Q: The target is a response regulator from Alphaproteobacteria, possibly a single domain of it, with this sequence: MTDKPSLEGMRVLVVEDEMMVSMLIEDMLADLGCTVVGPASRLDEAIALAKEADLDCAVLDVNLGGQPIFPLADLLRERGAPFAFATGYGDAGLREVDRGSPVLQKPFREGDLARVLGELRAAAA

The binder is a nanobody, numbered sequentially along its chain, and it starts as: QVQLQESGGGLVQAGGSLRLSCAASGSISGVIYMTWYRQAPGKQREWVATMFPSGNKYYASSVEGRFTLSRDNAKNTVYLQMNSLKPEDTAVYYCNLHDIDGYYWGQGTQVTVSS

Predicted complex (target, then binder):
């Protein structure tokens, strides 16, 4: 039985407005050997990072401080950058066009994040 | 079904030390994080420090270098060692547990630092 490939060095854009959740994701990414791009707590910040920064994938909170995440999802899809949604109970539903992206149901564990990141890396390859 | 009990607060002179405890009991399903907040009269609740299951610890800039988190897993207890206390640290300190099953809060413990 071989070990799965490492997520080491994977550059992950994190878009999340709640400080505790953002810190949690950053802590998990650090344990997985990933590099955090951002984090961004506002949509306009996140869009700027998505245009300017080198990134391999993104983890997007569906409801960013009352703003829909969808303009960023559209930008990332247009440039071919894979992404996953992080959703909480009571969040608005995803659009049909977004149903192909992985979803992390909050709260999630490091193992869940690692699995999703592995899927995103494979999609980028 | 988690109960949190803070203890260790009290009155101390500036420059002194206190150790706060947050003991968790009940059905803990899977800890996501434990956090200390504080709230001074008439002010908004302020984040102080967080410990993740990894053991990694994060501190607000106002307390970094003076406050230290630790835990005793056998007792399901997290500690906040507060050194070099300042009058500005005066507040009710609250423990918060984010478990996979929900969010839980303690009742708070008063810390008063006299000048």
């Amino acid at each position: 039985m071989t070990d799965k490939p490492s997520l080491e060095g994977m550059r992950v854009l994190v878009v999340e407005d709640e400080m505790m959740v953002s810190m949690l994701i950053e802590d998990m990414l650090a344990d997985l050997g990933c590099t955090v791009v951002g984090p961004a707590s506002r949509l306009d910040e996140a869009i700027a990072l998505a245009k300017e920064a080198d990134l391999d994938c993104a983890v997007l909170d569906v409801n960013l401080g009352g703003q829909p995440i969808f303009p960023l999802a559209d930008l990332l899809r247009e440039r071919g950058a894979p992404f996953a949604f992080a959703t909480g109970y009571g969040d608005a539903g995803l659009r049909e066009v977004d149903r192909g992206s992985p979803v992390l149901q909050k709260p999630f564990r490091e193992g869940d994040l690692a699995r999703v990141l592995g899927e995103l890396r494979a999609a980028a390859a | 079904q988690v109960q949190l009990q803070e203890s260790g607060g009290g009155l101390v002179q500036a420059g002194g030390s206190l150790r706060l405890s947050c003991a968790a009991s009940g059905s803990i399903s899977g800890v996501i994080y434990m956090t200390w907040y504080r709230q001074a009269p008439g002010k908004q609740r302020e984040w102080v420090a967080t410990m993740f299951p990894s053991g990694n610890k994060y501190y607000a800039s106002s307390v970094e270098g003076r406050f230290t988190l630790s835990r005793d897993n056998a007792k399901n207890t997290v500690y906040l060692q507060m050194n070099s206390l300042k009058p500005e640290d005066t507040a009710v300190y609250y423990c918060n547990l984010h478990d996979i099953d929900g969010y839980y809060w303690g009742q708070g413990t008063q810390v008063t630092v006299s000048s």

Where on the target does it sit?

A: The site has a helical part, with the nonpolar M19, M20, V21, M23 and L24 and the acidic D27 and D31, and loops that supply E18, P107 and R109. All structures here are modelled, so every effect on binding is a prediction, not a measurement.

In the starting nanobody's CDR1, I32 touches target L24 and Y33 touches M20. Framework residue W47 lies against target M19, M20 and M23. In CDR2, T50 meets target M20 and F52 covers M23, L24 and D27. The binder's S54, N56 and Y58 all hydrogen bond to target D27. In CDR3, I100 rests on target P107.

Q: What does S54N, in CDR2, do?

A: It makes a much poorer predicted binder. The serine hydrogen bonds to target D27, whereas the asparagine variant has no reliable placement on the target. Asparagine can also donate a hydrogen bond, but its longer reach may not suit the spacing. Serine stays.

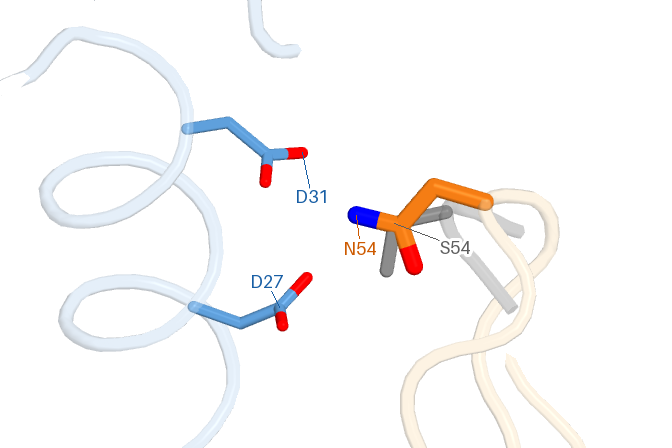
S54N laid onto the earlier design's pose, with the old side chain in gray, the new one in orange and target D27 and D31 in blue. Each close-up shows one of several predicted models, with close polar atoms joined by dashes; the text follows the consensus of the predictions, so the two can differ.

Q: How about I32F, in CDR1?

A: The predicted effect is strongly negative. Isoleucine sits against target L24, and with phenylalanine the complex becomes too uncertain to read contacts from. Both residues are nonpolar, so the likely difficulty is the size or flat shape of the ring.

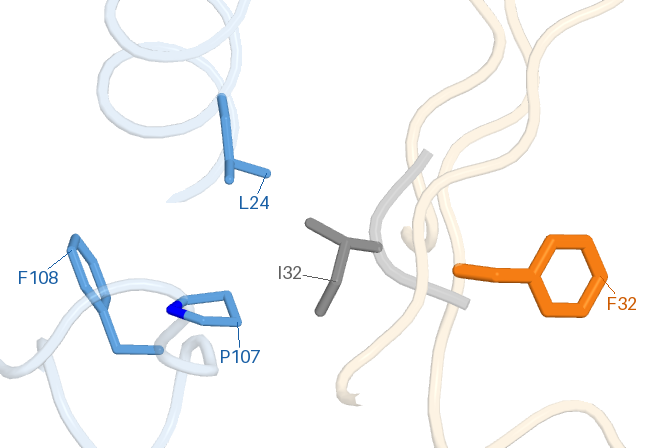
I32F superimposed on the earlier pose, with target L24, P107 and F108.

Q: What happens with I100S, in CDR3?

A: It is expected to reduce affinity sharply. Isoleucine offers a nonpolar surface to the ring of target P107, and the serine variant settles into no dependable binding mode. A small polar side chain may give up that packing without supplying anything in exchange.

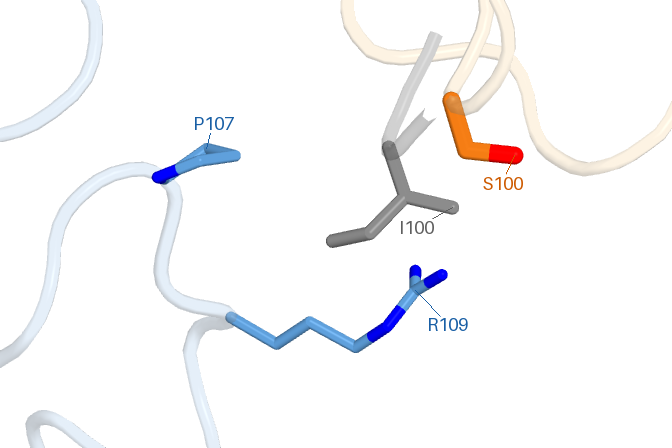
I100S beside target P107 and R109.

Q: And I100V at the same position?

A: This is also predicted to be very harmful. Valine keeps the branched, nonpolar character and is just one carbon smaller, yet the nanobody's position becomes uncertain. It may fall short of target P107, and being nonpolar is evidently not enough here.

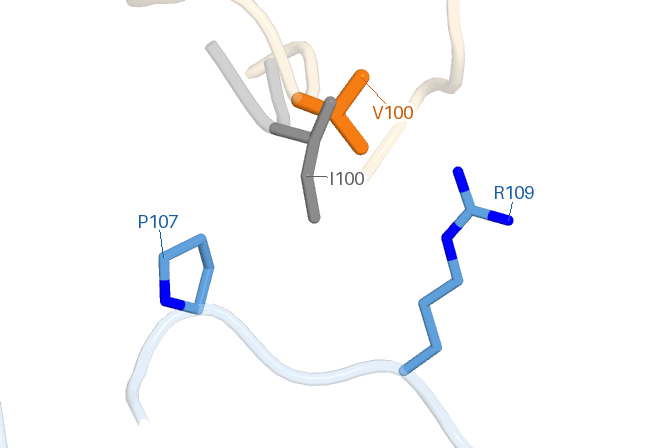
I100V beside target P107 and R109.

Q: What comes of H98I, also in CDR3?

A: The modelled interaction gets much weaker. Histidine only grazes target P107, and the isoleucine variant yields no trustworthy arrangement. So slight a contact does not explain the loss, though histidine might help to shape the loop.

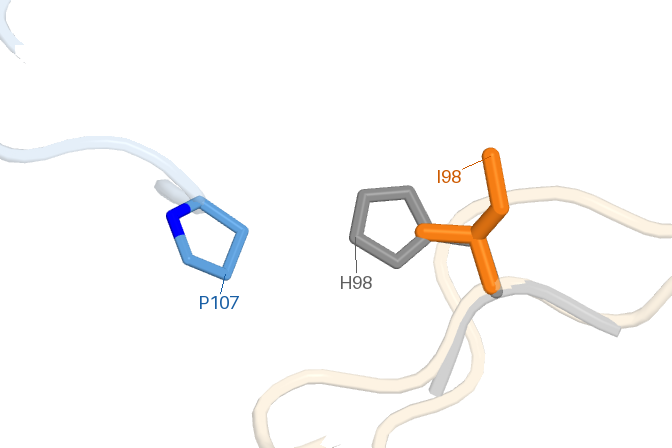
H98I placed on the earlier pose, near target P107.

Q: How does N56F, in CDR2, fare?

A: The variant is a far poorer predicted binder. Asparagine both lies against target D27 and hydrogen bonds to it. Phenylalanine cannot make that bond and would bring a bulky, greasy ring up to a carboxylate, which may be why no convincing complex emerges.

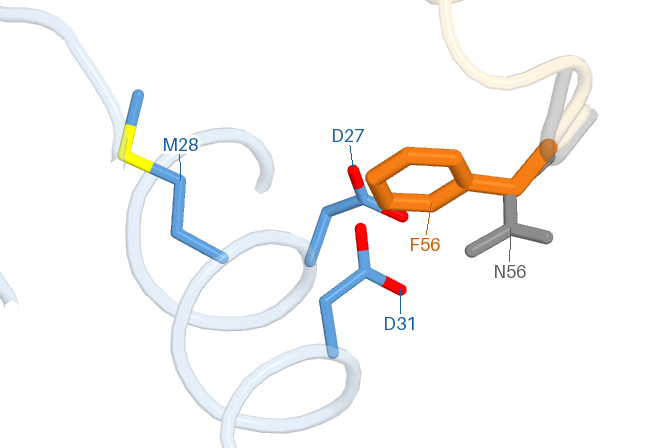
N56F overlaid on the earlier pose, with target D27, M28 and D31.

Q: What about F52R, in the same loop?

A: A large drop in affinity is expected. The phenylalanine ring spans target M23, L24 and D27, while the arginine variant cannot be placed with any certainty. Arginine could in principle pair with D27, but its charge probably sits badly against the methionine and leucine. The starting sequence remains the best design so far.

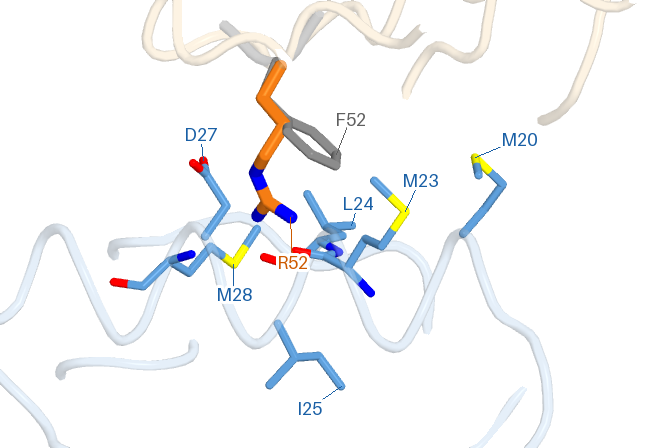
F52R set on the earlier pose, among target M20, M23, L24, I25, D27 and M28.

Q: What does Y33W, in CDR1, do?

A: It gives a far better predicted binder. Tyrosine touches only target M20, while tryptophan reaches V21 and L24 as well. Elsewhere, binder F52 gains contact with M20, and binder N56 stops packing against D27 but keeps its hydrogen bond. The larger indole ring plausibly covers more of the nonpolar helix face and shields it from water. Y33W is carried forward into the best design so far.

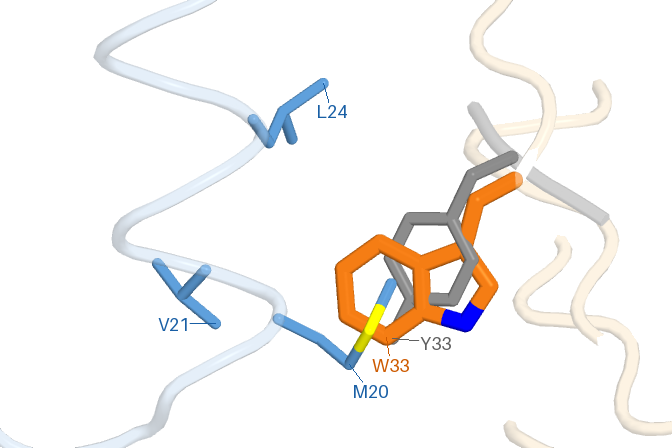
Y33W with target M20, V21 and L24.

Q: On that background, what is the effect of Y58H, in CDR2?

A: The modelled interaction gets far weaker. Like tyrosine, histidine touches target M23 and D27 and hydrogen bonds to D27, so the differences lie around it. Binder I32 loses target L24, F52 loses M20, and S54 loses its bond to D27, although W47 gains packing with M20 and N56 with D27. Perhaps the smaller ring keeps its contacts only by shifting the nanobody, at its neighbours' expense.

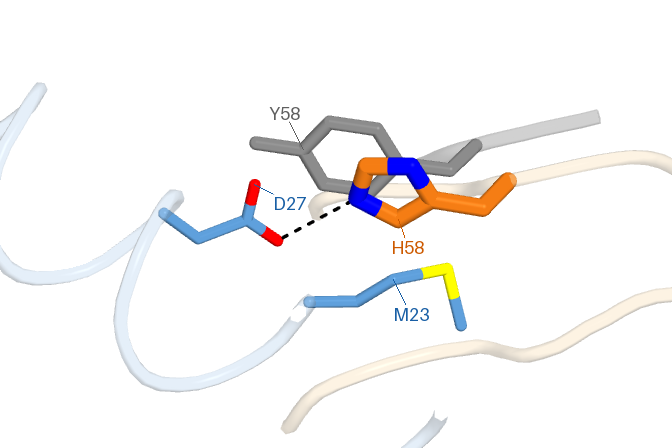
Y58H with target M23 and D27.

Q: How does N56V turn out?

A: Its predicted effect is strongly negative. The amide that hydrogen bonds to target D27 is gone, and the bound arrangement is left unresolved. Valine is close to asparagine in size, so this trial and N56F together suggest that the missing polar group matters, beyond any problem of bulk.

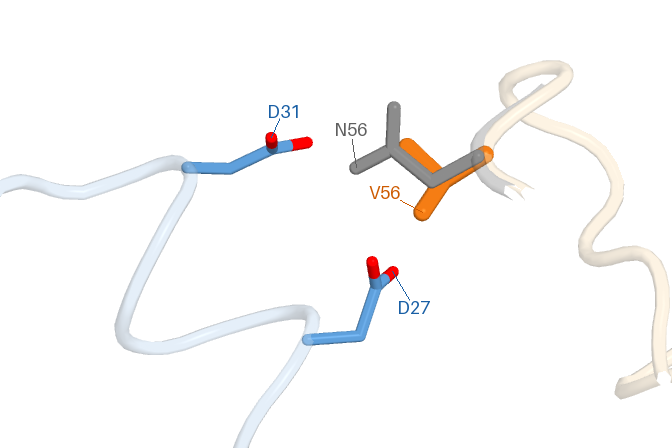
N56V superimposed on the earlier pose, with target D27 and D31.

Q: And F52L?

A: It is predicted to be very harmful. In the best design so far, phenylalanine contacts target M20, M23, L24 and D27, and with leucine there is no reliable complex to compare. Leucine is still nonpolar, so the broad, flat face of the ring may be what this surface needs.

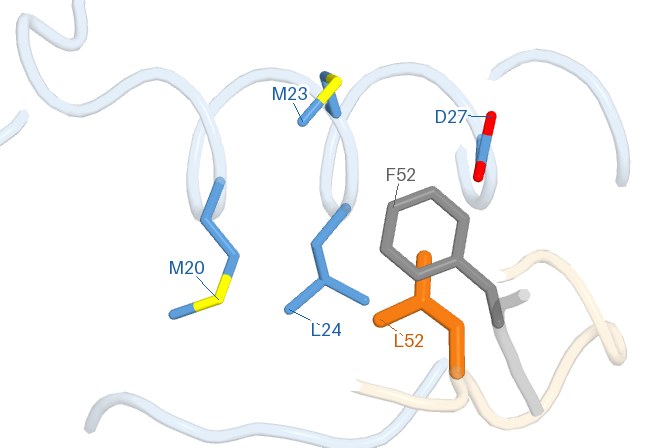
F52L with target M20, M23, L24 and D27.

Q: What does F52N do there?

A: It too makes a much poorer predicted binder, with no well-defined placement. A small amide probably cannot replace the ring's cover of target M20, M23 and L24, even with D27 nearby as a possible partner. Charged, aliphatic and polar replacements all fall well short, and phenylalanine stays.

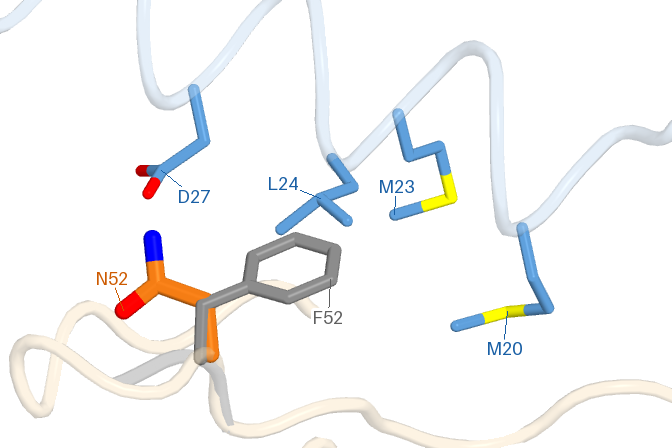
F52N laid over the earlier pose, with target M20, M23, L24 and D27.

Q: What is the outcome of Y58F?

A: The edit is expected to reduce affinity greatly. Tyrosine lies against target M23 and D27 and hydrogen bonds to the latter. Phenylalanine lacks only the hydroxyl, yet the binding mode becomes uncertain, which points to that bond as important. Since histidine keeps a bond and still fares poorly, the position seems to need a donor at tyrosine's particular reach.

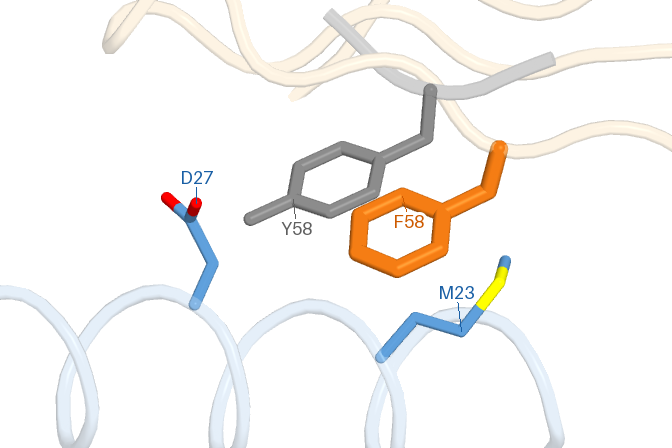
Y58F with target M23 and D27.

Q: How about T35W, in CDR1?

A: The modelled interaction becomes much weaker. Threonine only brushes target M20, and the tryptophan variant finds no clear seat on the target. There may simply be no room for so large a ring here, unlike at binder position 33.

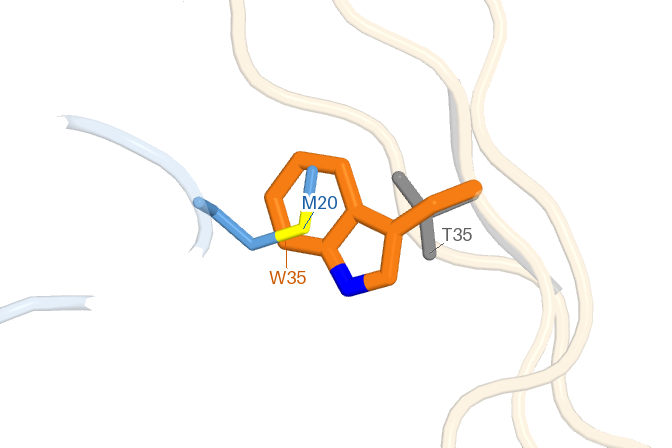
T35W placed on the earlier pose, near target M20.

Q: What happens with G30R, in the same loop?

A: It is predicted to be harmless, but no real help. Glycine makes only glancing contact with target R109. Arginine lies against it, which brings like charges close together, while binder I32 loses target L24 and binder H98 loses its packing with P107. The added contact may be offset by repulsion and those losses. The edit is not kept.

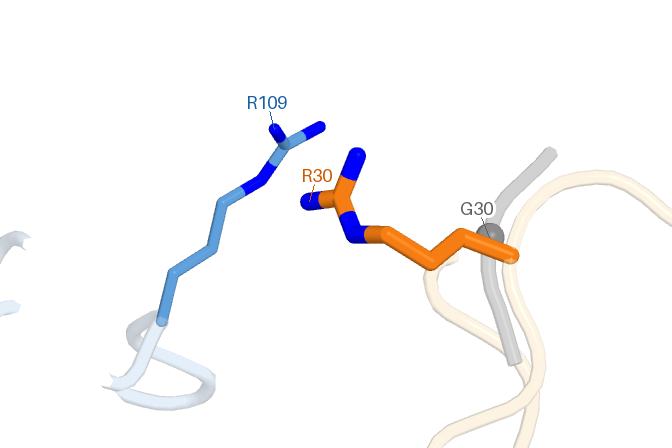
G30R beside target R109.

Q: What does I100D, in CDR3, do?

A: It is expected to enhance affinity. Isoleucine's packing against target P107 gives way to a salt bridge between aspartate and target R109. The backbone of binder G30 also gains a hydrogen bond to R109, while binder W33 loses touch with L24.

The charge pairing probably more than repays the lost packing, a return that serine and valine cannot offer. Those trials lack Y33W, though, so the comparison is imperfect. I100D joins Y33W in the best design so far.

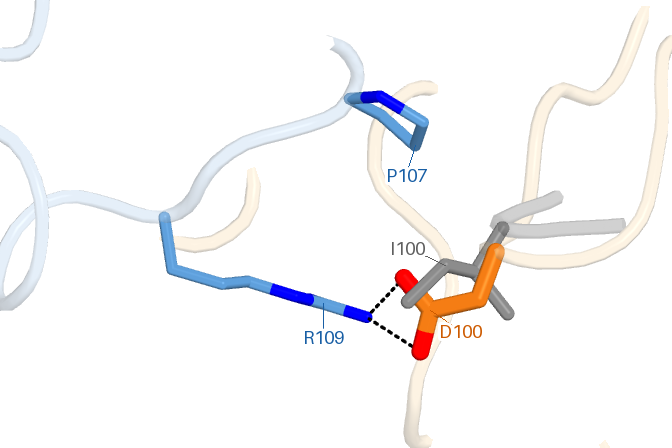
I100D with target P107 and R109.

Q: From there, how does T35G, in CDR1, fare?

A: The predicted effect is about neutral. Threonine's faint contact with target M20 disappears, and glycine makes no lasting contact of its own. Meanwhile binder W33 regains target L24 and binder W47 picks up M20. Together with T35W, this suggests that the position tolerates losing bulk much better than gaining it. Threonine is retained.

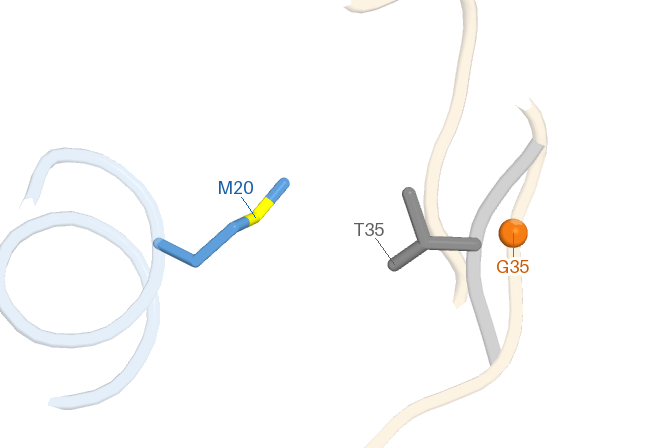
T35G near target M20.

Q: And N56G, in CDR2?

A: That is a far poorer predicted binder. In the best design so far, asparagine hydrogen bonds to both target D27 and D31, whereas glycine hardly reaches D27. Glycine adds no bulk, so the loss of polar bonding is the simplest reading, and it also fits the phenylalanine and valine results.

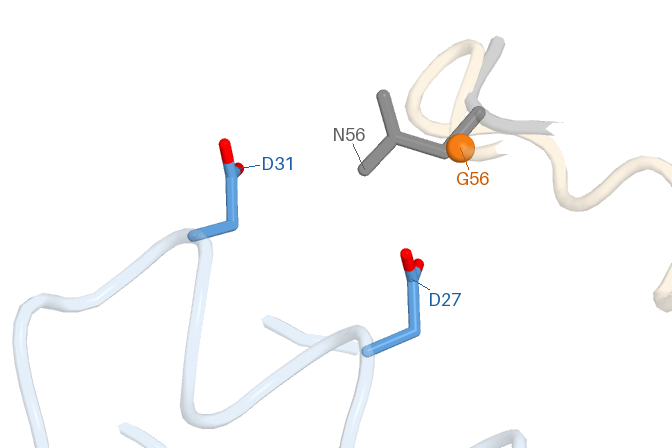
N56G with target D27 and D31.

Q: Which design is best overall?

A: The one carrying Y33W and I100D. It is a far better predicted binder than the start, and its interface is modelled with confidence. Its sequence is: QVQLQESGGGLVQAGGSLRLSCAASGSISGVIWMTWYRQAPGKQREWVATMFPSGNKYYASSVEGRFTLSRDNAKNTVYLQMNSLKPEDTAVYYCNLHDDDGYYWGQGTQVTVSS

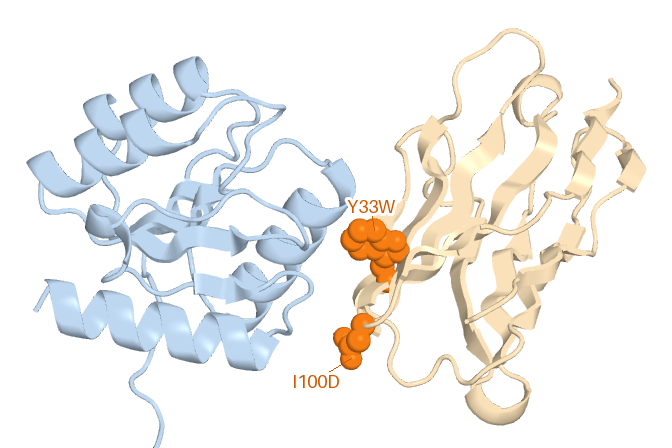
The whole final complex, with the target in pale blue, the binder in pale orange and the side chains from Y33W and I100D as orange spheres.

Q: What does this target want from a binder?

A: The predictions favor broad aromatic cover of the nonpolar helix face at target M19, M20, V21, M23 and L24. Tryptophan at binder position 33 and phenylalanine at 52 provide it, with isoleucine at 32 alongside. Binder W47 and T50 also touch this face, though no trial tests them.

For target D27 and D31, they favor hydrogen bond donors of particular lengths: serine at binder position 54, asparagine at 56 and tyrosine at 58. At the target's loop, they favor aspartate at binder position 100 to pair with R109, and histidine kept at 98 beside P107.

They disfavor removing or resizing those donors, replacing the ring at 52, putting large rings at 32 or 35, and shrinking 100 to a small uncharged residue. Arginine at 30 and glycine at 35 bring no expected gain.